# Fitting an antibody to a charged helix and its neighbouring loop

This site mixes acidic side chains, lysines and leucines along a helix, then runs into a loop and a strand with accessible backbone. A binder must cover the greasy patches without stripping water from charges it cannot pair. The target is an SDR family NAD(P)-dependent oxidoreductase from Bacteroidota, possibly one domain of it.

Target sequence: MKNVLVTGANKGIGFEVAKQLAELGYFVFLGCRDLKKGLEAVDSLKELDILNVEALKIDVSDLASVREAASVLTSKIEVLDVLINAGSLESR

Starting antibody Fv: VH: EVQLVESGGGLVQPGGSLRLSCSASGFTFSNYSMHWVRQVPGKGLVWISFTSHLGDNTAYADSVRGRFIISRDNAKNTLYLEMNNLRGEDTAVYYCARLAGSFNDWGQGTLVTVSS VL: DIQLTQSPDSLAVSLGERATINCKSSQSLLYNFSSYSVLNWYQQRPGQPPRLLIHWASFRASGVPDRFSGSGFGTDFTLTITSLQAEDVAIYYCQQGLNNSATFGQGTKLEIK

The predicted pose of the binder on its target:
């Protein structure tokens, strides 16, 4: 199973990307600055029977946050196959 | 505003049947699993049954398995509980509930009384 | 089936003091590989439907005062109410959201001493 991190994934384009990757069979780390909103997004996906997701607190503008997220991922997986920074993909 | 409104409760004799309905509004009903939870007056909350967002996966507490049937009609935004072979211990207020973490909503409940 | 056992069944606490309610699950409530447990806490005042206080073991629901806090992971969980107030008289339930079933603990009645 391939592992994907999608940042900015609690809403909008990032959420849809995370949802579609999970539907395709990837394990998706749903990256979000606000962990509470990330967990709410996981709740929404669980209700749709999309269970191969997990919230990850990450603020890509904060180096300490990125290091902490990397440490968390290293403890859980050997390889991150895909990284998608959805914060740069969202439009107004 | 999210609203869940139960109906169909009443007085029924042991061995009888009732069908409860729950009308949902204020959210996309077909995106959420739904539950029935009951509470004997003065007692605790007891989970009864679950149906997945499409109705294709269901679960029941042991005390009602084989007697109760949960179903949903997503076109009508309605959840149902068909209760058969009712017993005195089934007397309770029955709540329709969305129990999806932070998306947590309850109806007002409908009373079912099973009495001779 | 996941079983939730609360302790104590009832407690009486003086106004302004701390109340502690425990919940133990027969199985781990950790979600996937995470450190997050799908354990919720509810308050039910007389004559009302339950109100969500805490979700994911430690996150307060909107509008819940910060004197309510949740902690724990896996199988052992705690609801703590500091600075107890009269409106906190209620029955408190833990509830698991990990599986299709939504099992509740038996409830803990909180009274003013």
């Amino acid at each position: 199973m391939k592992n994907v991190l999608v940042t900015g994934a609690n809403k909008g384009i990032g959420f849809e990307v995370a949802k579609q990757l999970a539907e395709l069979g990837y394990f998706v780390f749903l990256g979000c600055r606000d962990l509470k909103k990330g967990l709410e997004a996981v709740d929404s996906l669980k209700e749709l029977d999309i269970l191969n997701v997990e919230a990850l607190k990450i603020d890509v503008s904060d180096l300490a946050s990125v290091r902490e997220a990397a440490s968390v991922l290293t403890s859980k997986i050997e390889v991150l196959d895909v990284l998608i920074n959805a914060g740069s993909l969202e439009s107004r | 505003e999210v609203q869940l409104v139960e109906s169909g409760g009443g007085l029924v004799q042991p061995g009888g049947s009732l069908r409860l309905s729950c009308s949902a509004s204020g959210f996309t009903f077909s995106n959420y699993s739904m539950h029935w939870v009951r509470q004997v007056p003065g007692k605790g909350l007891v989970w009864i049954s679950f149906t997945s967002h499409l109705g294709d996966n269901t679960a029941y507490a042991d005390s009602v398995r084989g007697r109760f049937i949960i179903s949903r009609d997503n076109a009508k935004n309605t959840l149902y509980l068909e209760m058969n072979n009712l017993r005195g211990e089934d007397t309770a207020v029955y709540y329709c509930a969305r129990l999806a973490g932070s998306f947590n909503d309850w109806g007002q409940g409908t009373l079912v009384t099973v009495s001779s | 089936d996941i079983q939730l056992t609360q302790s104590p069944d009832s407690l009486a606490v003086s106004l302004g003091e701390r109340a502690t309610i425990n919940c133990k699950s027969s199985q781990s409530l950790l979600y996937n590989f995470s450190s997050y447990s799908v354990l919720n806490w509810y308050q039910q005042r007389p004559g009302q439907p339950p109100r969500l206080l805490i979700h994911w073991a430690s996150f307060r629901a909107s509008g819940v005062p910060d004197r309510f806090s949740g902690s724990g992971f896996g199988t052992d969980f705690t609801l703590t109410i500091t600075s107890l107030q009269a409106e906190d008289v209620a029955i408190y339930y833990c509830q698991q959201g990990l599986n299709n079933s939504a099992t509740f603990g038996q409830g803990t009645k909180l009274e003013i001493k």

Every structure and binding effect here is predicted by computation, not measured. Numbering is sequential along each chain, and residues without a heavy-chain or light-chain label belong to the target.

## Heavy-chain p.Tyr32Phe/p.His53Arg/p.Ser102Lys, light-chain p.Asn32Phe

The complex bearing these mutations is likely far looser than the starting one. Originally, heavy-chain Tyr32, His53 and Ser102 contact the acidic stretch from Glu40 to Asp49, while light-chain Asn32 hydrogen-bonds to the Leu51 and Val53 backbone. Phenylalanine cannot make those side-chain bonds, but with no reliable pose, the cause stays open.

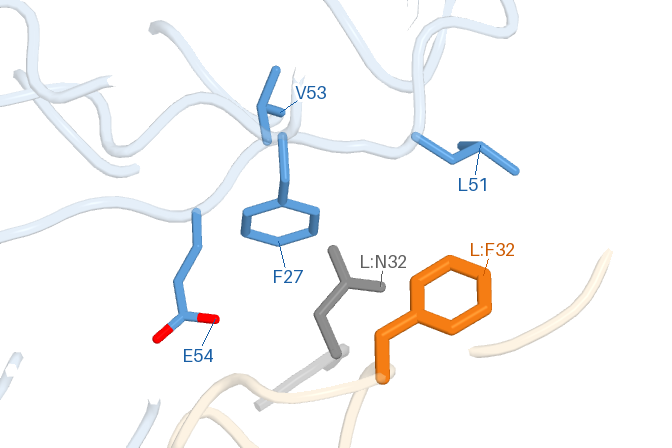
Light-chain p.Asn32Phe overlaid on the earlier pose near Phe27, Leu51, Val53 and Glu54, with the old side chain gray, the new orange and the target blue. Throughout, dashed lines are the polar contacts of just the one model drawn; a bond that most other predictions lack is treated as absent in the text.

## Heavy-chain p.Ala100Lys, light-chain p.Arg60Asp

With this pair, binding is expected to decrease sharply, and placement becomes uncertain. Heavy-chain Ala100 originally rests against Glu47, where lysine may not fit despite its complementary charge. Light-chain Arg60 bonds to Lys36 through its backbone, so its side chain's role is unclear.

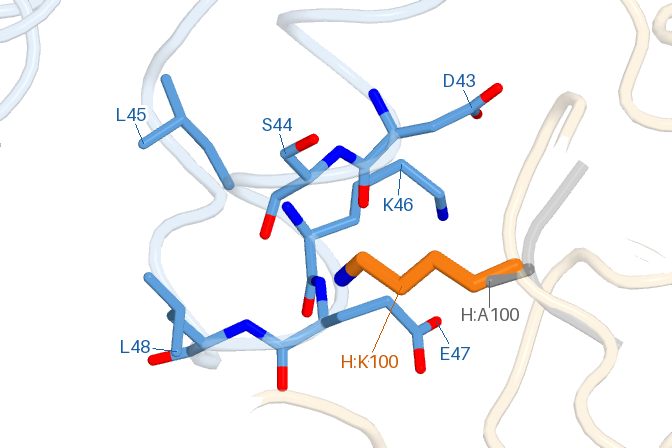
Heavy-chain p.Ala100Lys overlaid on the earlier pose beside Asp43 through Leu48.

## Heavy-chain p.Tyr32Glu, light-chain p.Phe59Tyr

This variant is predicted to bind much worse, without a dependable pose. Glutamate replaces a ring lying against Glu47, plausibly causing repulsion. Tyrosine adds a hydroxyl where light-chain Phe59 covers the largely nonpolar surface of Leu35, Lys36 and Leu39.

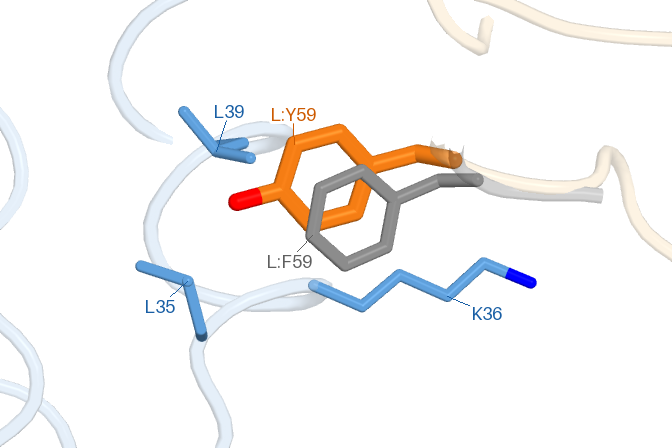
Light-chain p.Phe59Tyr overlaid on the earlier pose at Leu35, Lys36 and Leu39.

## Heavy-chain p.Phe103Lys, light-chain p.Asn32Gly

Here the modelled interaction is greatly weakened, and its geometry unresolved. The mutations remove a ring resting on Asp43 and Ser44 and an amide that bonds to target backbone. Lysine may replace the ring's broad surface poorly, even beside an acid.

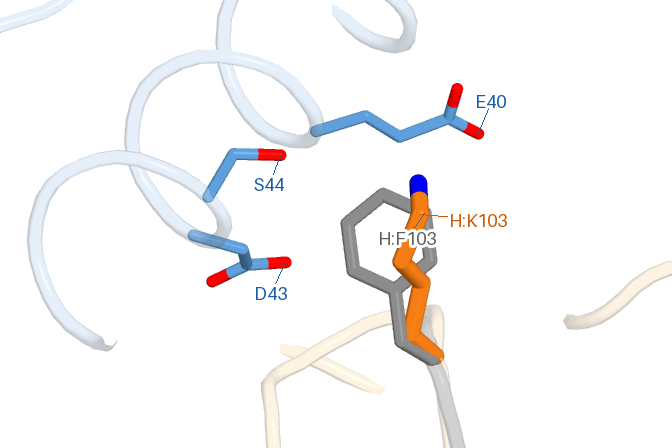
Heavy-chain p.Phe103Lys overlaid on the earlier pose near Glu40, Asp43 and Ser44.

## Heavy-chain p.Ser52Lys/p.Asn57Arg, light-chain p.Ser34Arg

The model says these mutations strengthen the interface. In CDR-H2, heavy-chain Ser52 only grazes Asp49 and Asn57 has no stable contact; their longer, positive replacements both form salt bridges with Asp49. Heavy-chain Asp56 also ceases to crowd that like charge.

Light-chain Arg34 largely gives up serine's contact with Glu54, while light-chain Ser35 gains hydrogen bonds to Glu54 and Lys76. Charge pairing is a plausible, though unisolated, explanation. All three mutations are carried forward.

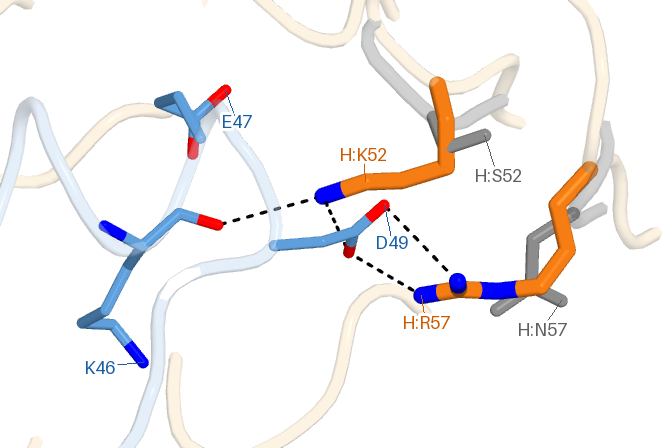
Heavy-chain p.Ser52Lys/p.Asn57Arg near Lys46, Glu47 and Asp49.

## Heavy-chain p.Phe103His, light-chain p.Tyr31Phe/p.Gly97Ser

Predicted affinity falls steeply relative to the best design so far, and no trustworthy pose emerges. Histidine shrinks the heavy-chain ring covering Glu40, Asp43 and Ser44. Light-chain Tyr31 loses the hydroxyl that presumably bonds to the Leu51 backbone, and serine adds bulk where light-chain Gly97's backbone meets Lys46.

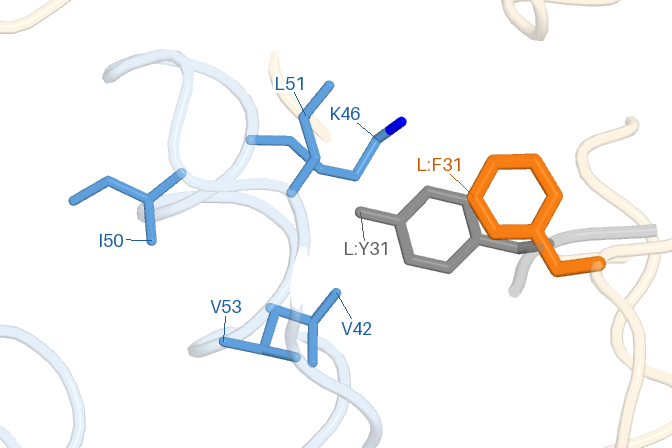
Light-chain p.Tyr31Phe overlaid on the earlier pose near Val42, Lys46 and Leu51.

## Heavy-chain p.Tyr32Met, light-chain p.Tyr31Arg

This complex is likely much looser than with the best design so far, and its arrangement is uncertain. Flexible chains replace the rings lying against Glu47 and Lys46, respectively. The arginine might also be repelled by Lys46.

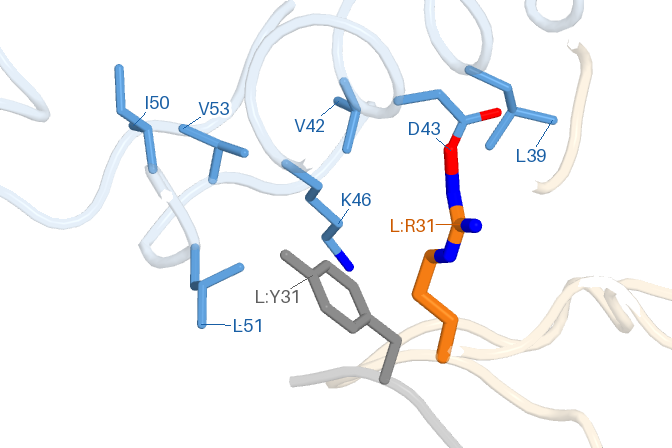
Light-chain p.Tyr31Arg near Val42, Asp43, Lys46 and Leu51.

## Heavy-chain p.His53Thr/p.Ser102Arg

Binding is expected to drop greatly, with no convincing pose. Threonine may be too short to copy heavy-chain His53, which bonds to the Glu47 backbone and touches Leu48. Heavy-chain Ser102 sits against Glu40 and bonds to Asp43; arginine, like lysine earlier, may be too long there.

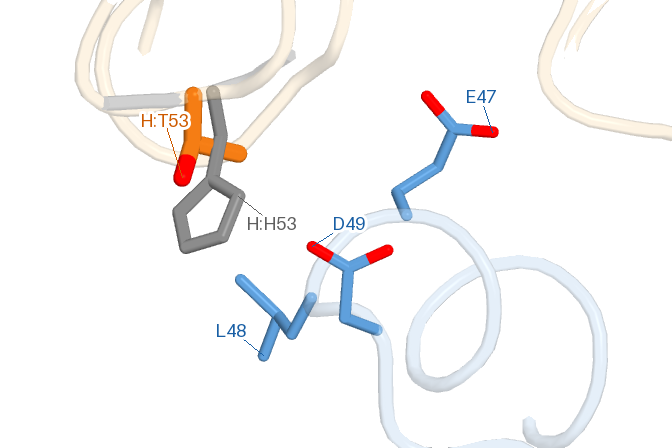
Heavy-chain p.His53Thr overlaid on the earlier pose beside Glu47, Leu48 and Asp49.

## Heavy-chain p.Asn31Gly, light-chain p.Phe33Trp/p.Tyr36Ser

This variant is predicted to bind worse. Glycine keeps little of heavy-chain Asn31's contact with Leu48. Light-chain Phe33 lies among Phe27, Phe29, Glu54, Lys76 and Ile77, whereas tryptophan merely brushes Lys76. Serine abandons light-chain Tyr36's cover of Leu35 and Leu39 and its bond to the Ala55 backbone. Lost packing probably outweighs the gains elsewhere.

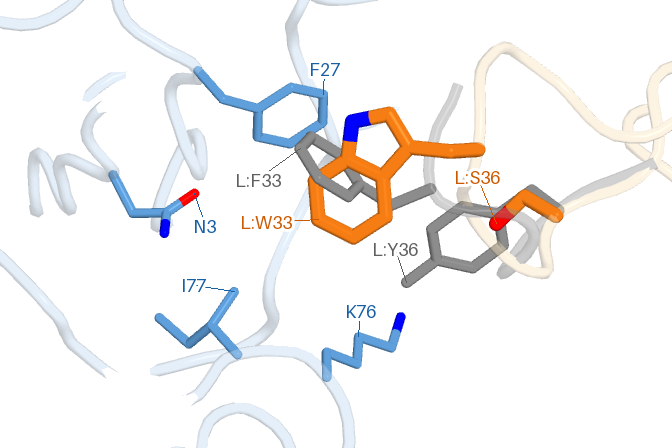
Light-chain p.Phe33Trp/p.Tyr36Ser near Phe27, Lys76 and Ile77, with the old binder overlaid on the new pose.

## Light-chain p.Tyr31Asn/p.Phe59His

The computed interaction is severely weakened, leaving no reliable placement. Smaller, more polar residues replace the rings against Lys46 and the Leu35/Leu39 patch, probably covering both less well.

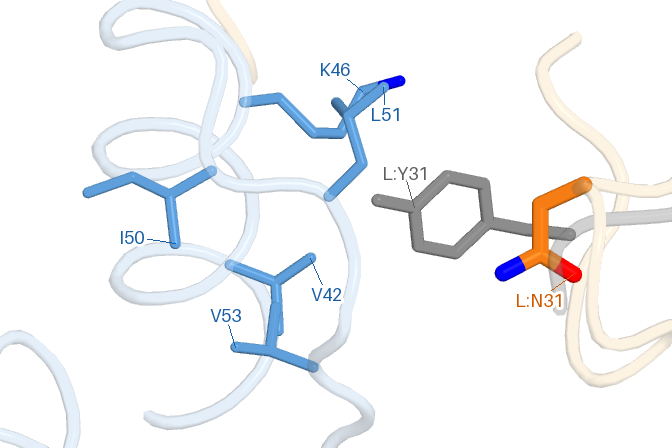
Light-chain p.Tyr31Asn overlaid on the earlier pose near Val42, Lys46 and Leu51.

## Heavy-chain p.Tyr32Phe/p.His53Arg, light-chain p.Asn32Tyr/p.Ser35Asp

The model says this set weakens the interface. Heavy-chain Phe32 retains contact with Glu47, and heavy-chain Arg53 keeps Leu48 but loses histidine's bond to the Glu47 backbone. Light-chain Tyr32 and Asp35 give up their predecessors' hydrogen bonds to Leu51, Val53, Glu54 and Lys76. Which loss matters is unresolved.

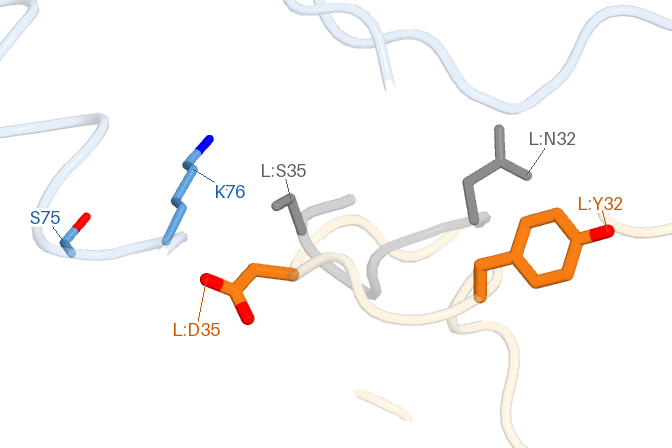
Light-chain p.Asn32Tyr/p.Ser35Asp near Ser75 and Lys76, with the old binder overlaid on the new pose.

## Heavy-chain p.Asp56Ser, light-chain p.Asn32Gly/p.Arg34Ser/p.Ser35Asp

Predicted affinity rises, and this becomes the best design so far. Restored light-chain Ser34 rests on Glu54, and light-chain Tyr31 regains Val42. Light-chain Gly32 and Asp35 forfeit the same hydrogen bonds lost in the previous variant, so those bonds appear dispensable.

Heavy-chain position 56 has no lasting contact before or after, though removing an acid may help near Asp49. The contacts do not fully explain the gain.

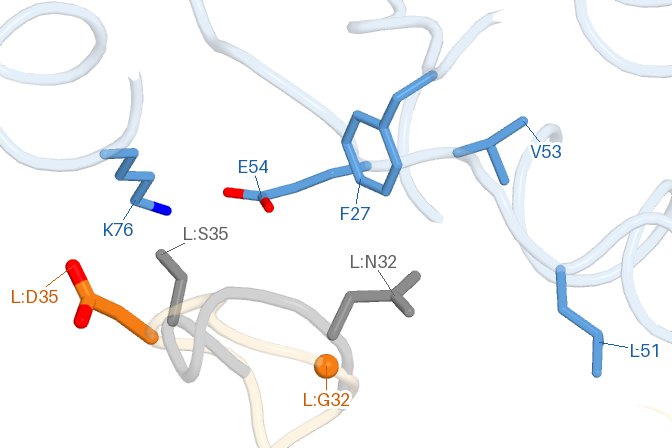
Light-chain p.Asn32Gly/p.Ser35Asp near Leu51, Val53, Glu54 and Lys76.

## Heavy-chain p.Arg57Lys, light-chain p.Tyr31His/p.Ser34Asn/p.Leu98Tyr

This complex is likely looser than with the best design so far. Heavy-chain Lys57 loses the Asp49 salt bridge, perhaps lacking arginine's reach. Light-chain His31 keeps Val42 and Lys46 but shifts its hydrogen bond from the Leu51 backbone to Val53. Light-chain Asn34 leaves Glu54, and light-chain Tyr98, like leucine, only skims Lys46.

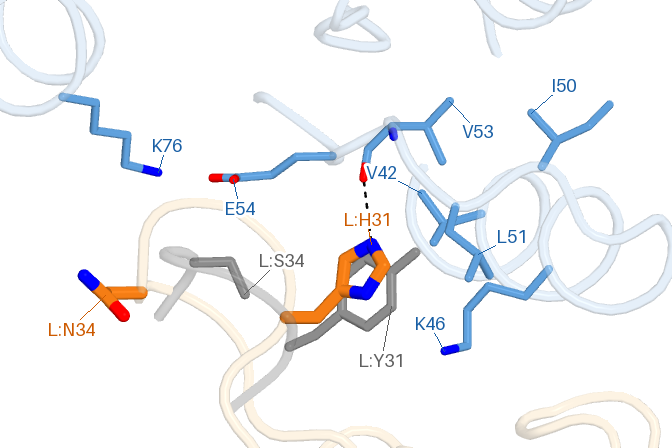
Light-chain p.Tyr31His/p.Ser34Asn near Val42, Lys46, Leu51, Val53 and Glu54.

## Heavy-chain p.Asn31Ala/p.Gly101His, light-chain p.Gly97Ala

Binding is expected to decrease substantially. Heavy-chain Ala31 loses most of the Leu48 contact, yet heavy-chain His101 packs against and bonds to Asp43, which glycine only grazes. Light-chain Ala97 keeps the backbone bond to Lys46. These contacts hardly explain so large a drop; replacing glycines may strain the loops.

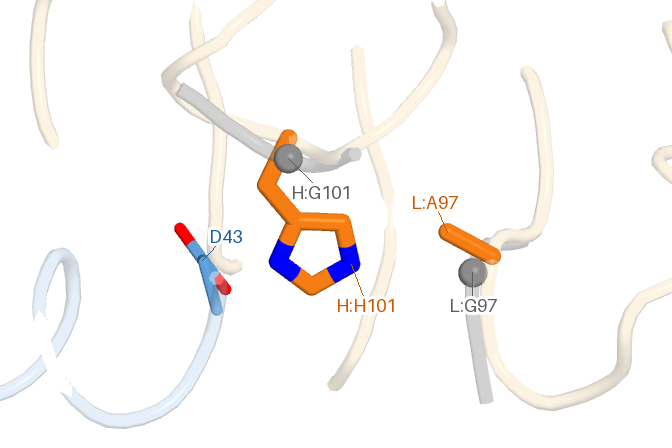
Heavy-chain p.Gly101His and light-chain p.Gly97Ala, with Asp43.

## Light-chain p.His55Phe/p.Asn100Asp

This variant is predicted to bind better, and both mutations are kept. Light-chain His55, a framework residue, scarcely reaches Lys36 and Asp43; phenylalanine settles against Lys36 and Glu40, whose carbon stems can support a nonpolar ring. Heavy-chain Ser102 switches its hydrogen bonding from Asp43 to Glu40. Light-chain position 100 makes no stable contact either way, so the ring is the likelier contributor.

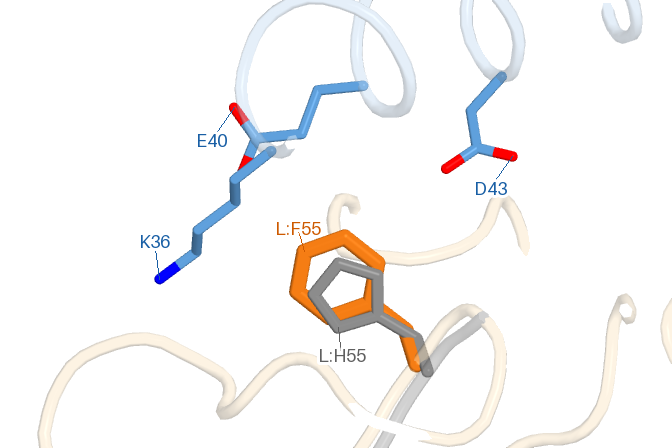
Light-chain p.His55Phe near Lys36, Glu40 and Asp43.

## Heavy-chain p.Gly101Ile, light-chain p.Ser34Lys

The modelled interaction is strongly weakened. Heavy-chain Ile101 gains contacts with Glu40 and Asp43, but neighbouring heavy-chain Ser102 loses Glu40, and heavy-chain Lys52 loses a bond to the Glu47 backbone. Light-chain Lys34 leaves Glu54. As with histidine, bulk at heavy-chain position 101 may cost more than its new contacts repay.

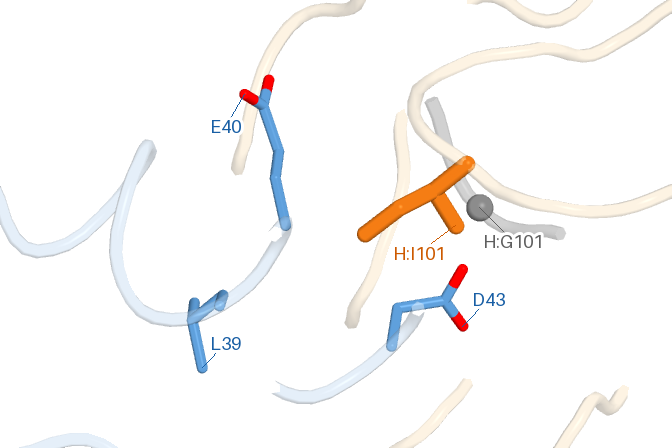
Heavy-chain p.Gly101Ile near Leu39, Glu40 and Asp43.

## What the target wants from a binder

The best design overall carries heavy-chain p.Ser52Lys/p.Asp56Ser/p.Asn57Arg and light-chain p.Asn32Gly/p.Ser35Asp/p.His55Phe/p.Asn100Asp. It is predicted to bind far better than the start, with a confidently modelled interface.

Final design: VH: EVQLVESGGGLVQPGGSLRLSCSASGFTFSNYSMHWVRQVPGKGLVWISFTKHLGSRTAYADSVRGRFIISRDNAKNTLYLEMNNLRGEDTAVYYCARLAGSFNDWGQGTLVTVSS VL: DIQLTQSPDSLAVSLGERATINCKSSQSLLYGFSDYSVLNWYQQRPGQPPRLLIFWASFRASGVPDRFSGSGFGTDFTLTITSLQAEDVAIYYCQQGLNDSATFGQGTKLEIK

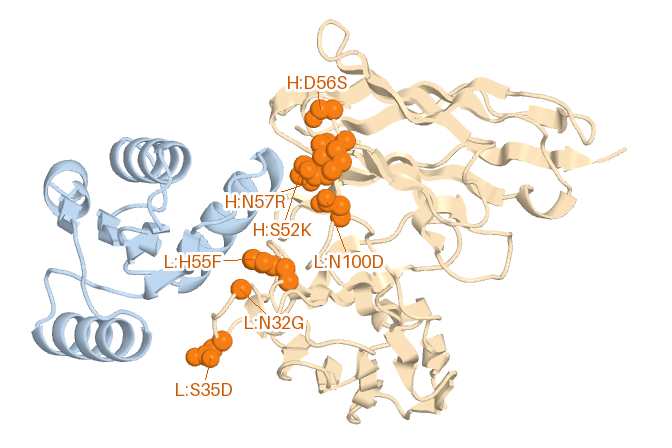
The final complex, with the target pale blue, the binder pale orange and side chains differing from the start as orange spheres.

The predictions favor long positive side chains around Asp49: lysine at heavy-chain 52 and arginine at heavy-chain 57. Along the helix they favor rings. Light-chain Tyr36, Phe55, Trp56 and Phe59 cover the stretch from Leu35 to Asp43, light-chain Tyr31 covers Val42 and Lys46, and heavy-chain Tyr32, His53 and Phe103 meet Glu47, Leu48 and Asp43, respectively.

They also favor keeping heavy-chain Asn31 against Leu48, and small residues at heavy-chain 100 to 102 and light-chain 34 and 97. Because mutations always come in groups, these preferences are inferences. The predictions argue against trading the helix-facing rings for smaller or charged residues, and against forcing bulky side chains into CDR-H3 simply because acids lie nearby.